The chemical problem at this site on a Streptomyces MBL fold metallo-hydrolase was one of mixed character. Nonpolar side chains on the target's strands lay beside loops rich in glycine and acidic residues, so an antibody Fv had to cover a greasy surface while accommodating exposed backbone and negative charge. No binding was measured, and all structures and outcomes described here came from computational prediction.

The target sequence was: REVEDGDILDFGGGAVVIAVPGHTEGSIALHLPEPAVLFTGDAVANVGRTMLGVFNTDRARAIESLHRLAKLEVETAVFGHGDPIGRGATAALQAAAAATM

The starting heavy and light chains were: VH: QVQLVQSGAEVKKPGASVKVSCRASGYDFIRSTISWVRQAPGQGLEWMGWIFPLIGMTDYSQKLQGRVTMTTDTSTNTVYMELRTLQSDDTAVYYCARGAQLSRRPGDGGILPVWGQGTTVTVSS VL: DVVMTQSPLSLPVTLGQPASISCRSSQSLLHKKGNNYLNWFQQGPGQSPRRLIYKASNRDSGVPDRFSGSGSGTDFTLKISRVEAEDVGVYYCMQSFHSRLTFGGGTKVEIK

A model of the two together, with the target as the first chain:
Amino acid sequence: REVEDGDILDFGGGAVVIAVPGHTEGSIALHLPEPAVLFTGDAVANVGRTMLGVFNTDRARAIESLHRLAKLEVETAVFGHGDPIGRGATAALQAAAAATM
Amino acid sequence: QVQLVQSGAEVKKPGASVKVSCRASGYDFIRSTISWVRQAPGQGLEWMGWIFPLIGMTDYSQKLQGRVTMTTDTSTNTVYMELRTLQSDDTAVYYCARGAQLSRRPGDGGILPVWGQGTTVTVSS
Amino acid sequence: DVVMTQSPLSLPVTLGQPASISCRSSQSLLHKKGNNYLNWFQQGPGQSPRRLIYKASNRDSGVPDRFSGSGSGTDFTLKISRVEAEDVGVYYCMQSFHSRLTFGGGTKVEIK
């Protein structure tokens, strides 16, 4: 069964599924708006610095997905690769998005 | 009926690793997270982390970050929890429990309504 | 991480009498939509934990109505209106507001 943008993973505050195609066509992130937590999967990596994920099947779509994530309110980010960011993650995501321009 | 069936008891030496399995049935395996919770003898419950099988996404407790890895085998509806660099204070009963469920609209249930039977891991020299 | 503090640690009770267990959270568990993401579990001797209460006050299926949960924000209570012999065990609160779940230290209920 497919997962769609806007589906909810039922943690207490609700984790919103965000489609983030580019790494794969079906890539997703999870956003918990109240605690401002984002699970990026492989759309974004944090190895040394926050950056566009690698091994994308469609780089242009991956960049679009990163830019959408950079608009979210995020304190804590957890990545498929690399160390989590405990606070202030929005700034790191915005820097990563800016670097793709 | 929802069931979580765990692998059998393990005895390990300090410094080794353990990998505990949890086989799920009776629900849509990939659309719910599974959490692992452990309980040292005479102690309380300690959450270790969860995995979302659909995409292999995980989050781990701060205390165990770097020592624990959770994986899935979707062909057998099984979650694995591996804890590395074991010490005597890792002796515990390890439980898997069904967690958050994916849906098209906000859910109204709590989490961890169904638990496995537990797996005793003993770490001794 | 959210710290959950239970009191008392040990609660000897007389059969047929009420019992009350307190749980305090280091952060509010109250969602903007009014739900409190606080759960209560019961663990009998040698058994896996069993969920009793979710969203602070909702009894899980099959849980007797002598169990009730209340509270909001940071302060929560589990009450047993008339303690029965099968209620012996350890009770845990757990927050599920955040994706990183945390349990209270437990309250051991035993019959006097």

Residues were numbered sequentially along each chain. Binder residues are marked heavy or light, and the others belong to the target. In the starting model, heavy CDR-H2 covered the nonpolar strands, CDR-H3 formed backbone hydrogen bonds with target I8 and D10, and the light chain met the loops around target G12 and E34. Each mutant was built on the running best and compared with it.

With heavy F52W, the binder was predicted to bind the target more tightly. The phenylalanine in CDR-H2 had packed against target L9, whereas the tryptophan reached both L9 and I28. The larger indole ring probably buried more of the nonpolar strand surface. This mutant became the running best.

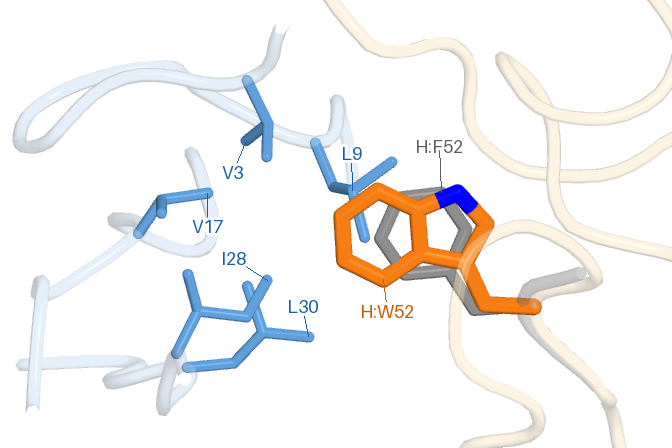
Heavy F52W near target L9, I28 and L30, with the old side chain in gray, the new one in orange and target residues in blue. The close-ups each come from a single predicted structure, whose polar contacts are dashed; the discussion ignores those that don't recur across predictions.

The heavy R31T mutant's predicted affinity decreased. In CDR-H1, the arginine had only grazed target E2 and L9, and the threonine likewise grazed R1 and L9. Elsewhere, heavy R104 came close to the like charge of target R1, and light H31 lost its packing on target G13. These indirect changes may have mattered more than the sparse contacts at the substituted position.

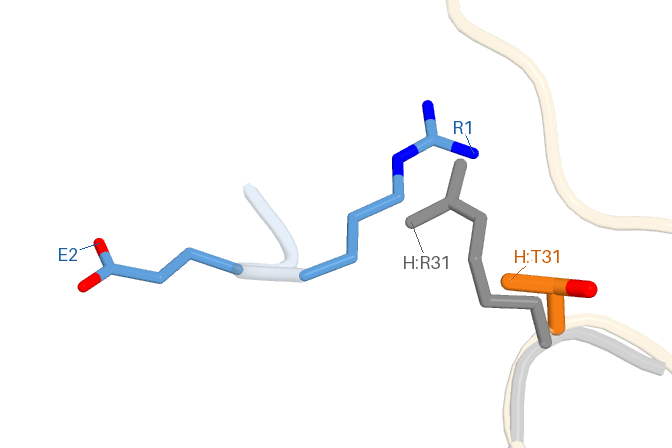
Heavy R31T beside target R1 and E2.

The binder bearing heavy W52V was predicted to adhere far less well than the running best. The tryptophan had spanned target L9 and I28, but with valine the complex could not be modelled reliably. Although nonpolar, valine was presumably too small to cover that surface.

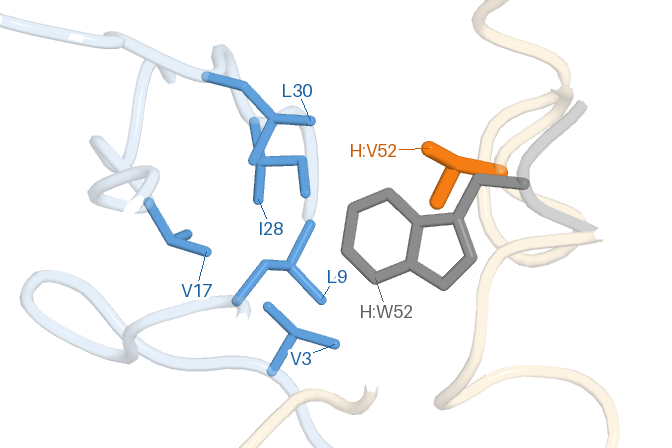
Heavy W52V with target V3, L9, V17, I28 and L30.

Heavy R104K left the modelled binding about equally strong. Both arginine and lysine at this CDR-H3 position formed salt bridges with target E4 and D7, and only the packing against E4 was lost. Either cation seemed to suit this acidic patch, and the arginine was retained.

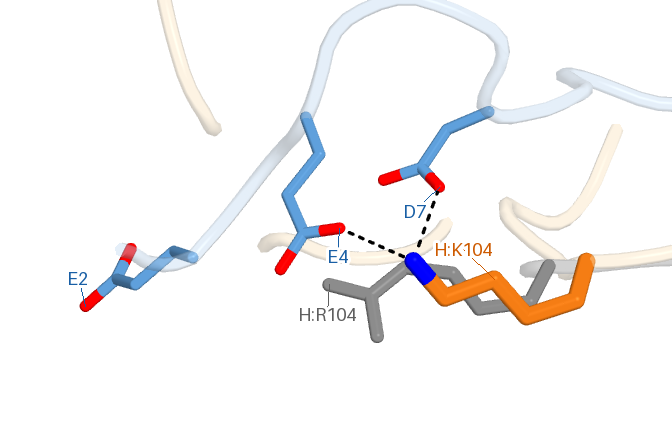
Heavy R104K beside target E2, E4 and D7.

The mutant combining heavy I55V and heavy S103K was kept, as it was predicted to bind better. In CDR-H2, valine packed on target I28 as isoleucine had. In CDR-H3, lysine preserved the backbone hydrogen bond to target I8 and added packing on D10, where a positive charge was plausibly welcome. Heavy R104 lost its salt bridge to target E4, and heavy I111 its contact with target F11. The gain could not be assigned to either substitution alone, and both entered the running best.

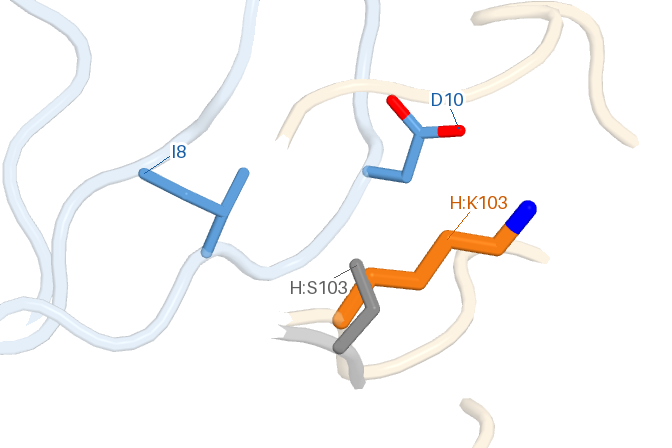
Heavy S103K beside target I8 and D10.

With heavy L102A and light Y37L, the binder appeared in the model to bind less tightly. The CDR-H3 leucine had packed on target V3 and L9, and the CDR-L1 tyrosine on target G12 and G13, but their replacements only brushed these residues. Light K32 also lost its salt bridge to target E34, while heavy W52 gained contact with target V3. Thinner packing was a likely cause, though the share of each substitution was unresolved.

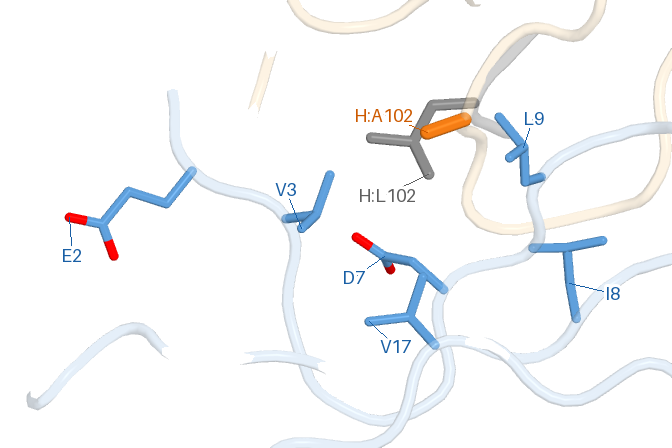
Heavy L102A with target V3, D7, I8 and L9.

The heavy W52K mutant's computed affinity fell sharply. In the running best, the tryptophan lay against target L9, I28 and L30, and with lysine no dependable binding arrangement emerged. A narrow, flexible side chain ending in a charge was probably a poor match for these hydrocarbon groups.

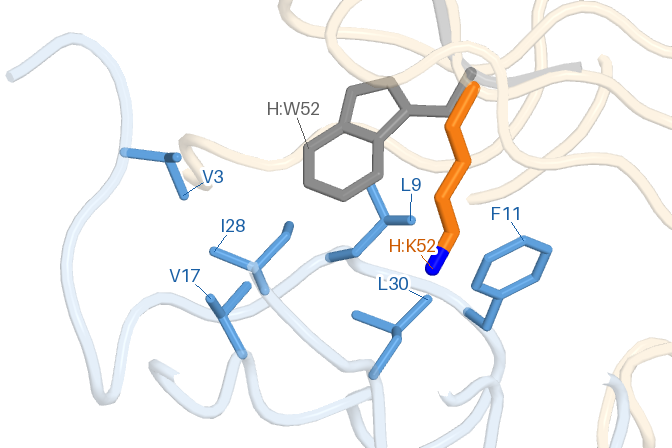
Heavy W52K, laid onto the earlier design's pose, with target L9, I28 and L30.

The binder bearing heavy L54G was expected to hold the target less well than the running best. The CDR-H2 leucine had packed on target E2 and V3, whereas glycine made no persistent contact. Heavy W52 gained packing on target V3 and V17, and heavy D28 formed a salt bridge with target R1, but these apparently did not compensate for the missing side chain.

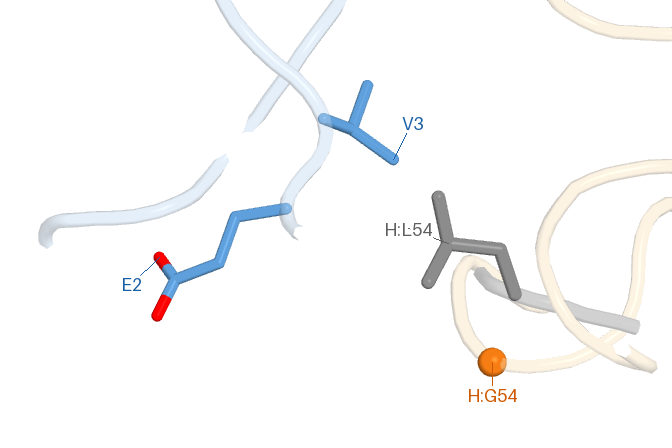
Heavy L54G beside target E2 and V3.

Heavy P106L left the binder about equally good in the prediction. The CDR-H3 proline had rested on target I8, while the leucine rested on G13, and heavy R104 regained its salt bridge with target E4. One set of contacts seemed to have been traded for a comparable one, and the proline stayed.

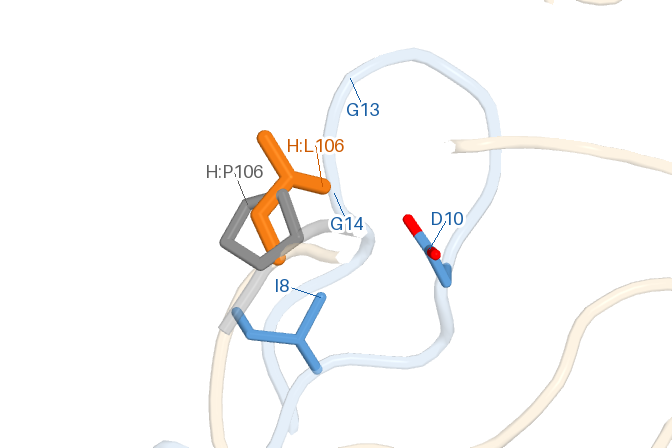
Heavy P106L with target I8, D10, G13 and G14.

The light S96V mutant brought neither gain nor loss in predicted binding and was not adopted. This CDR-L3 position bonded to target G12 through its backbone, which valine could do as readily as serine. The salt bridge from light K32 to target E34 and the packing of light F97 on target P35 both disappeared without evident cost.

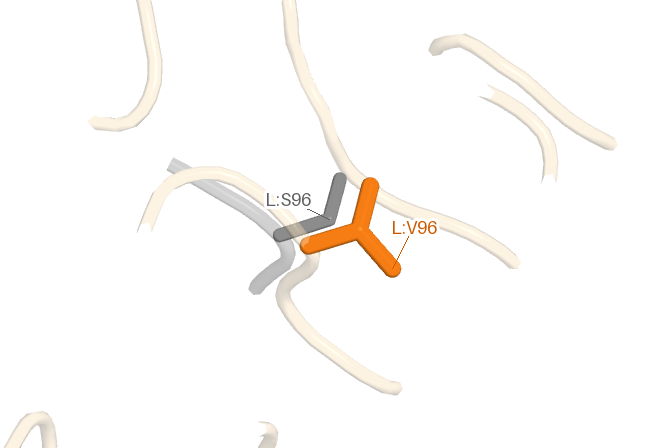
Light S96V, with no target residue close enough to be drawn.

With heavy D108N, the binder was predicted to bind about as tightly as before. The CDR-H3 aspartate had made a backbone hydrogen bond to target D10 while holding a like charge nearby. Asparagine removed that charge but scarcely contacted D10, and light F97 lost its packing on target P35. Relief of repulsion may have offset the lost contacts, and the running best was unchanged.

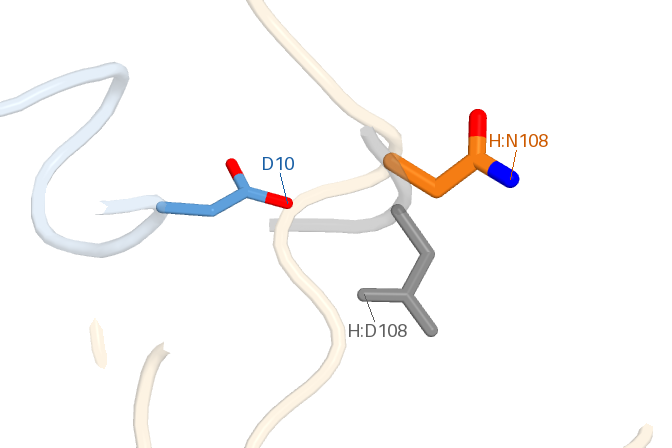
Heavy D108N beside target D10.

Predicted affinity decreased for the mutant carrying heavy T58P and heavy L102V. Position 58 in CDR-H2 had little target contact with either side chain, although proline could have strained the local backbone. At heavy position 102, valine packed on target V3 and D7, giving up the leucine's contact with L9. Contacts of heavy W50, heavy A100 and light H31 with target F11, D10 and E34, respectively, were also lost, while heavy W52 and light F97 gained others. Either substitution could have been responsible.

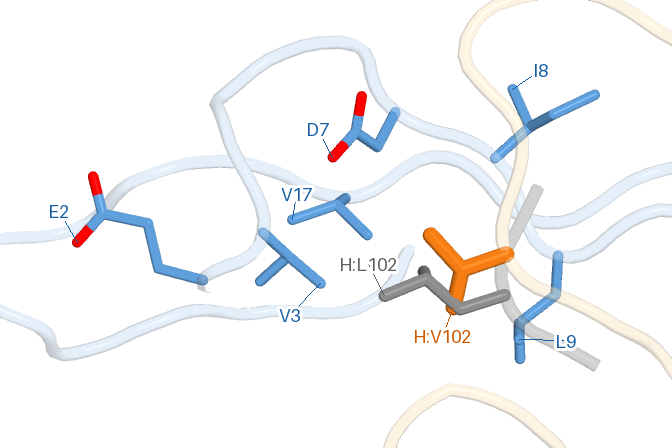
Heavy L102V with target V3, D7, I8 and L9.

The binder bearing light S99P was predicted to adhere better than the running best, which it replaced. The CDR-L3 serine had touched target F11 and F39, and the proline kept both contacts while adding L32 and V37. Its nonpolar ring probably fitted this hydrophobic cluster better than a hydroxyl group did, and may also have stiffened the loop.

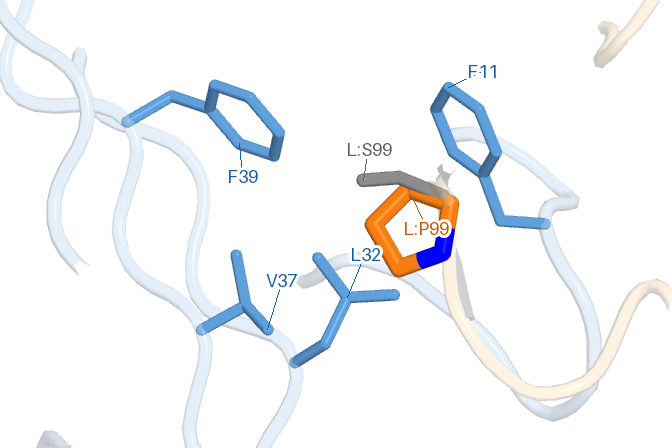
Light S99P with target F11, L32, V37 and F39.

Heavy W52I together with heavy D59M left a far weaker binder in the model. Isoleucine retained the contact with target L9 but lost I28 and L30, whereas methionine, also in CDR-H2, packed on target F39 and V78 as aspartate had. Heavy Q65 and light H98 lost their contacts with target P84 and V37, respectively. The other replacements of the tryptophan made W52I the likelier cause, but D59M was not tested alone.

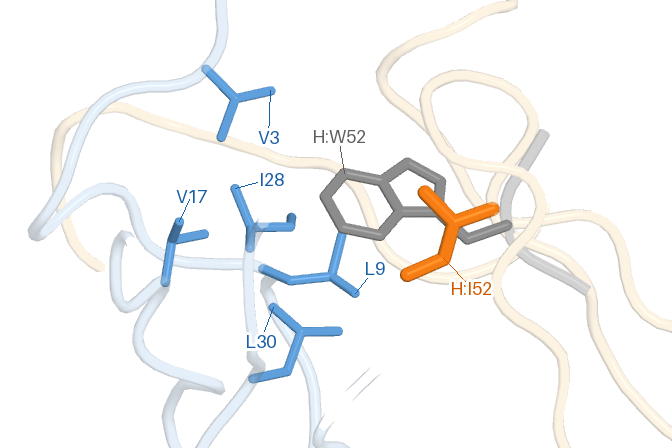
Heavy W52I with target L9, I28 and L30.

The light P99A mutant was dropped, as its predicted binding was weaker. Of the proline's contacts with target F11, L32, V37 and F39, alanine kept only V37. Heavy W52, heavy P106 and light Y37 also lost packing on target L30, I8 and G12, respectively. As with serine, the side chain was probably too small to fill the cluster, and the loop lacked the restraint of the ring.

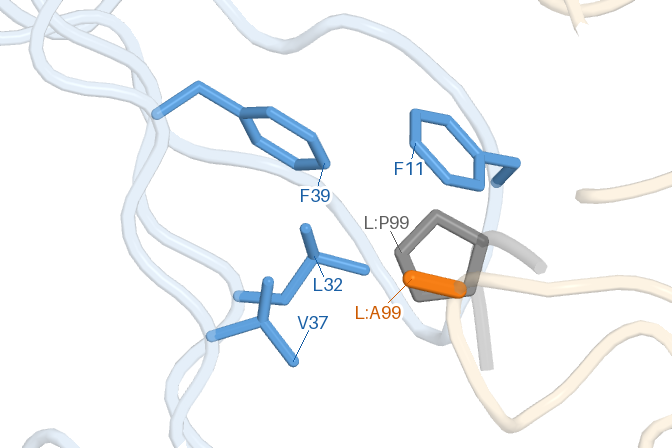
Light P99A with target F11, L32, V37 and F39.

With light Y37S, modelled binding was about as tight as before. The tyrosine had packed on target G12 and G13 and hydrogen bonded to the G13 backbone, whereas serine only skimmed G13. Heavy G107 lost its hydrogen bond to target D10, but light H31 gained packing on target G12 and light K32 a backbone hydrogen bond to target E34, which may have compensated. The tyrosine was retained, although its dispensability hinted that heavy L102A had been the costly substitution when paired with light Y37L.

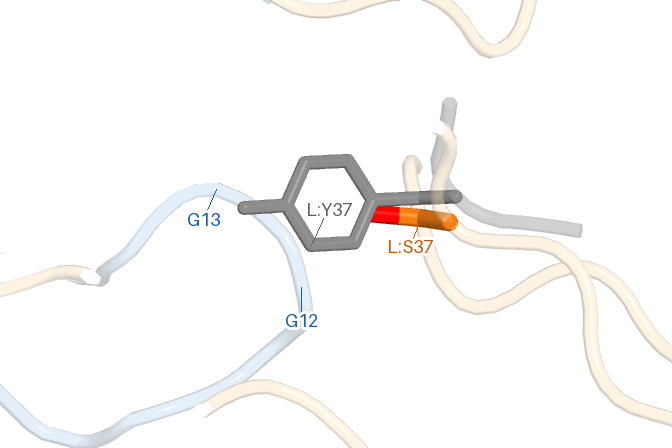
Light Y37S beside target G12 and G13.

The best design overall carried heavy F52W, I55V and S103K together with light S99P. It was predicted to bind far better than the starting design, with a confidently modelled interface.

Its sequences were: VH: QVQLVQSGAEVKKPGASVKVSCRASGYDFIRSTISWVRQAPGQGLEWMGWIWPLVGMTDYSQKLQGRVTMTTDTSTNTVYMELRTLQSDDTAVYYCARGAQLKRRPGDGGILPVWGQGTTVTVSS VL: DVVMTQSPLSLPVTLGQPASISCRSSQSLLHKKGNNYLNWFQQGPGQSPRRLIYKASNRDSGVPDRFSGSGSGTDFTLKISRVEAEDVGVYYCMQSFHPRLTFGGGTKVEIK

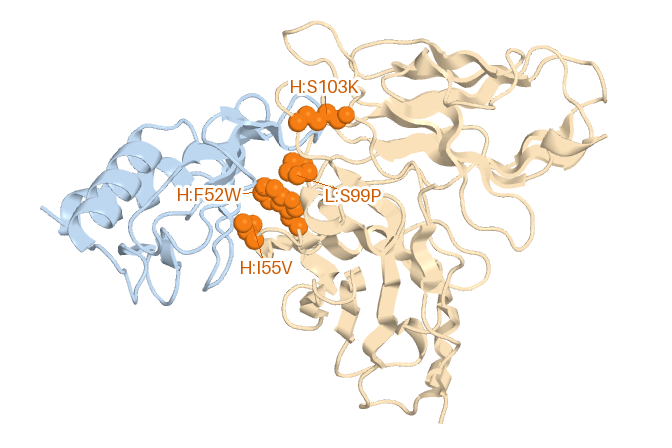
The final complex, with the target in pale blue, the binder in pale orange and side chains that differ from the start as orange spheres.

The predictions favored, above all, well-filled nonpolar contacts. Target L9, I28 and L30 called for a large aromatic side chain at heavy 52, with tryptophan preferred, and target F11, L32, V37 and F39 for proline at light 99. Leucine was favored at heavy 54 against target V3 and, on less direct evidence, at heavy 102 against V3 and L9. Heavy V55 and K103 were supported only as a pair.

Around this core, the favored design kept backbone hydrogen bonds from heavy 101, heavy 103 and light 96 to target D10, I8 and G12, and a cation at heavy 104 near target D7, where arginine or lysine served. Heavy 106 and 108 and light 37 and 96 each tolerated a single substitution without predicted benefit. The changes to avoid were a small aliphatic or charged residue at heavy 52, glycine at heavy 54, serine or alanine at light 99, threonine at heavy 31 and, more tentatively, a shorter side chain at heavy 102.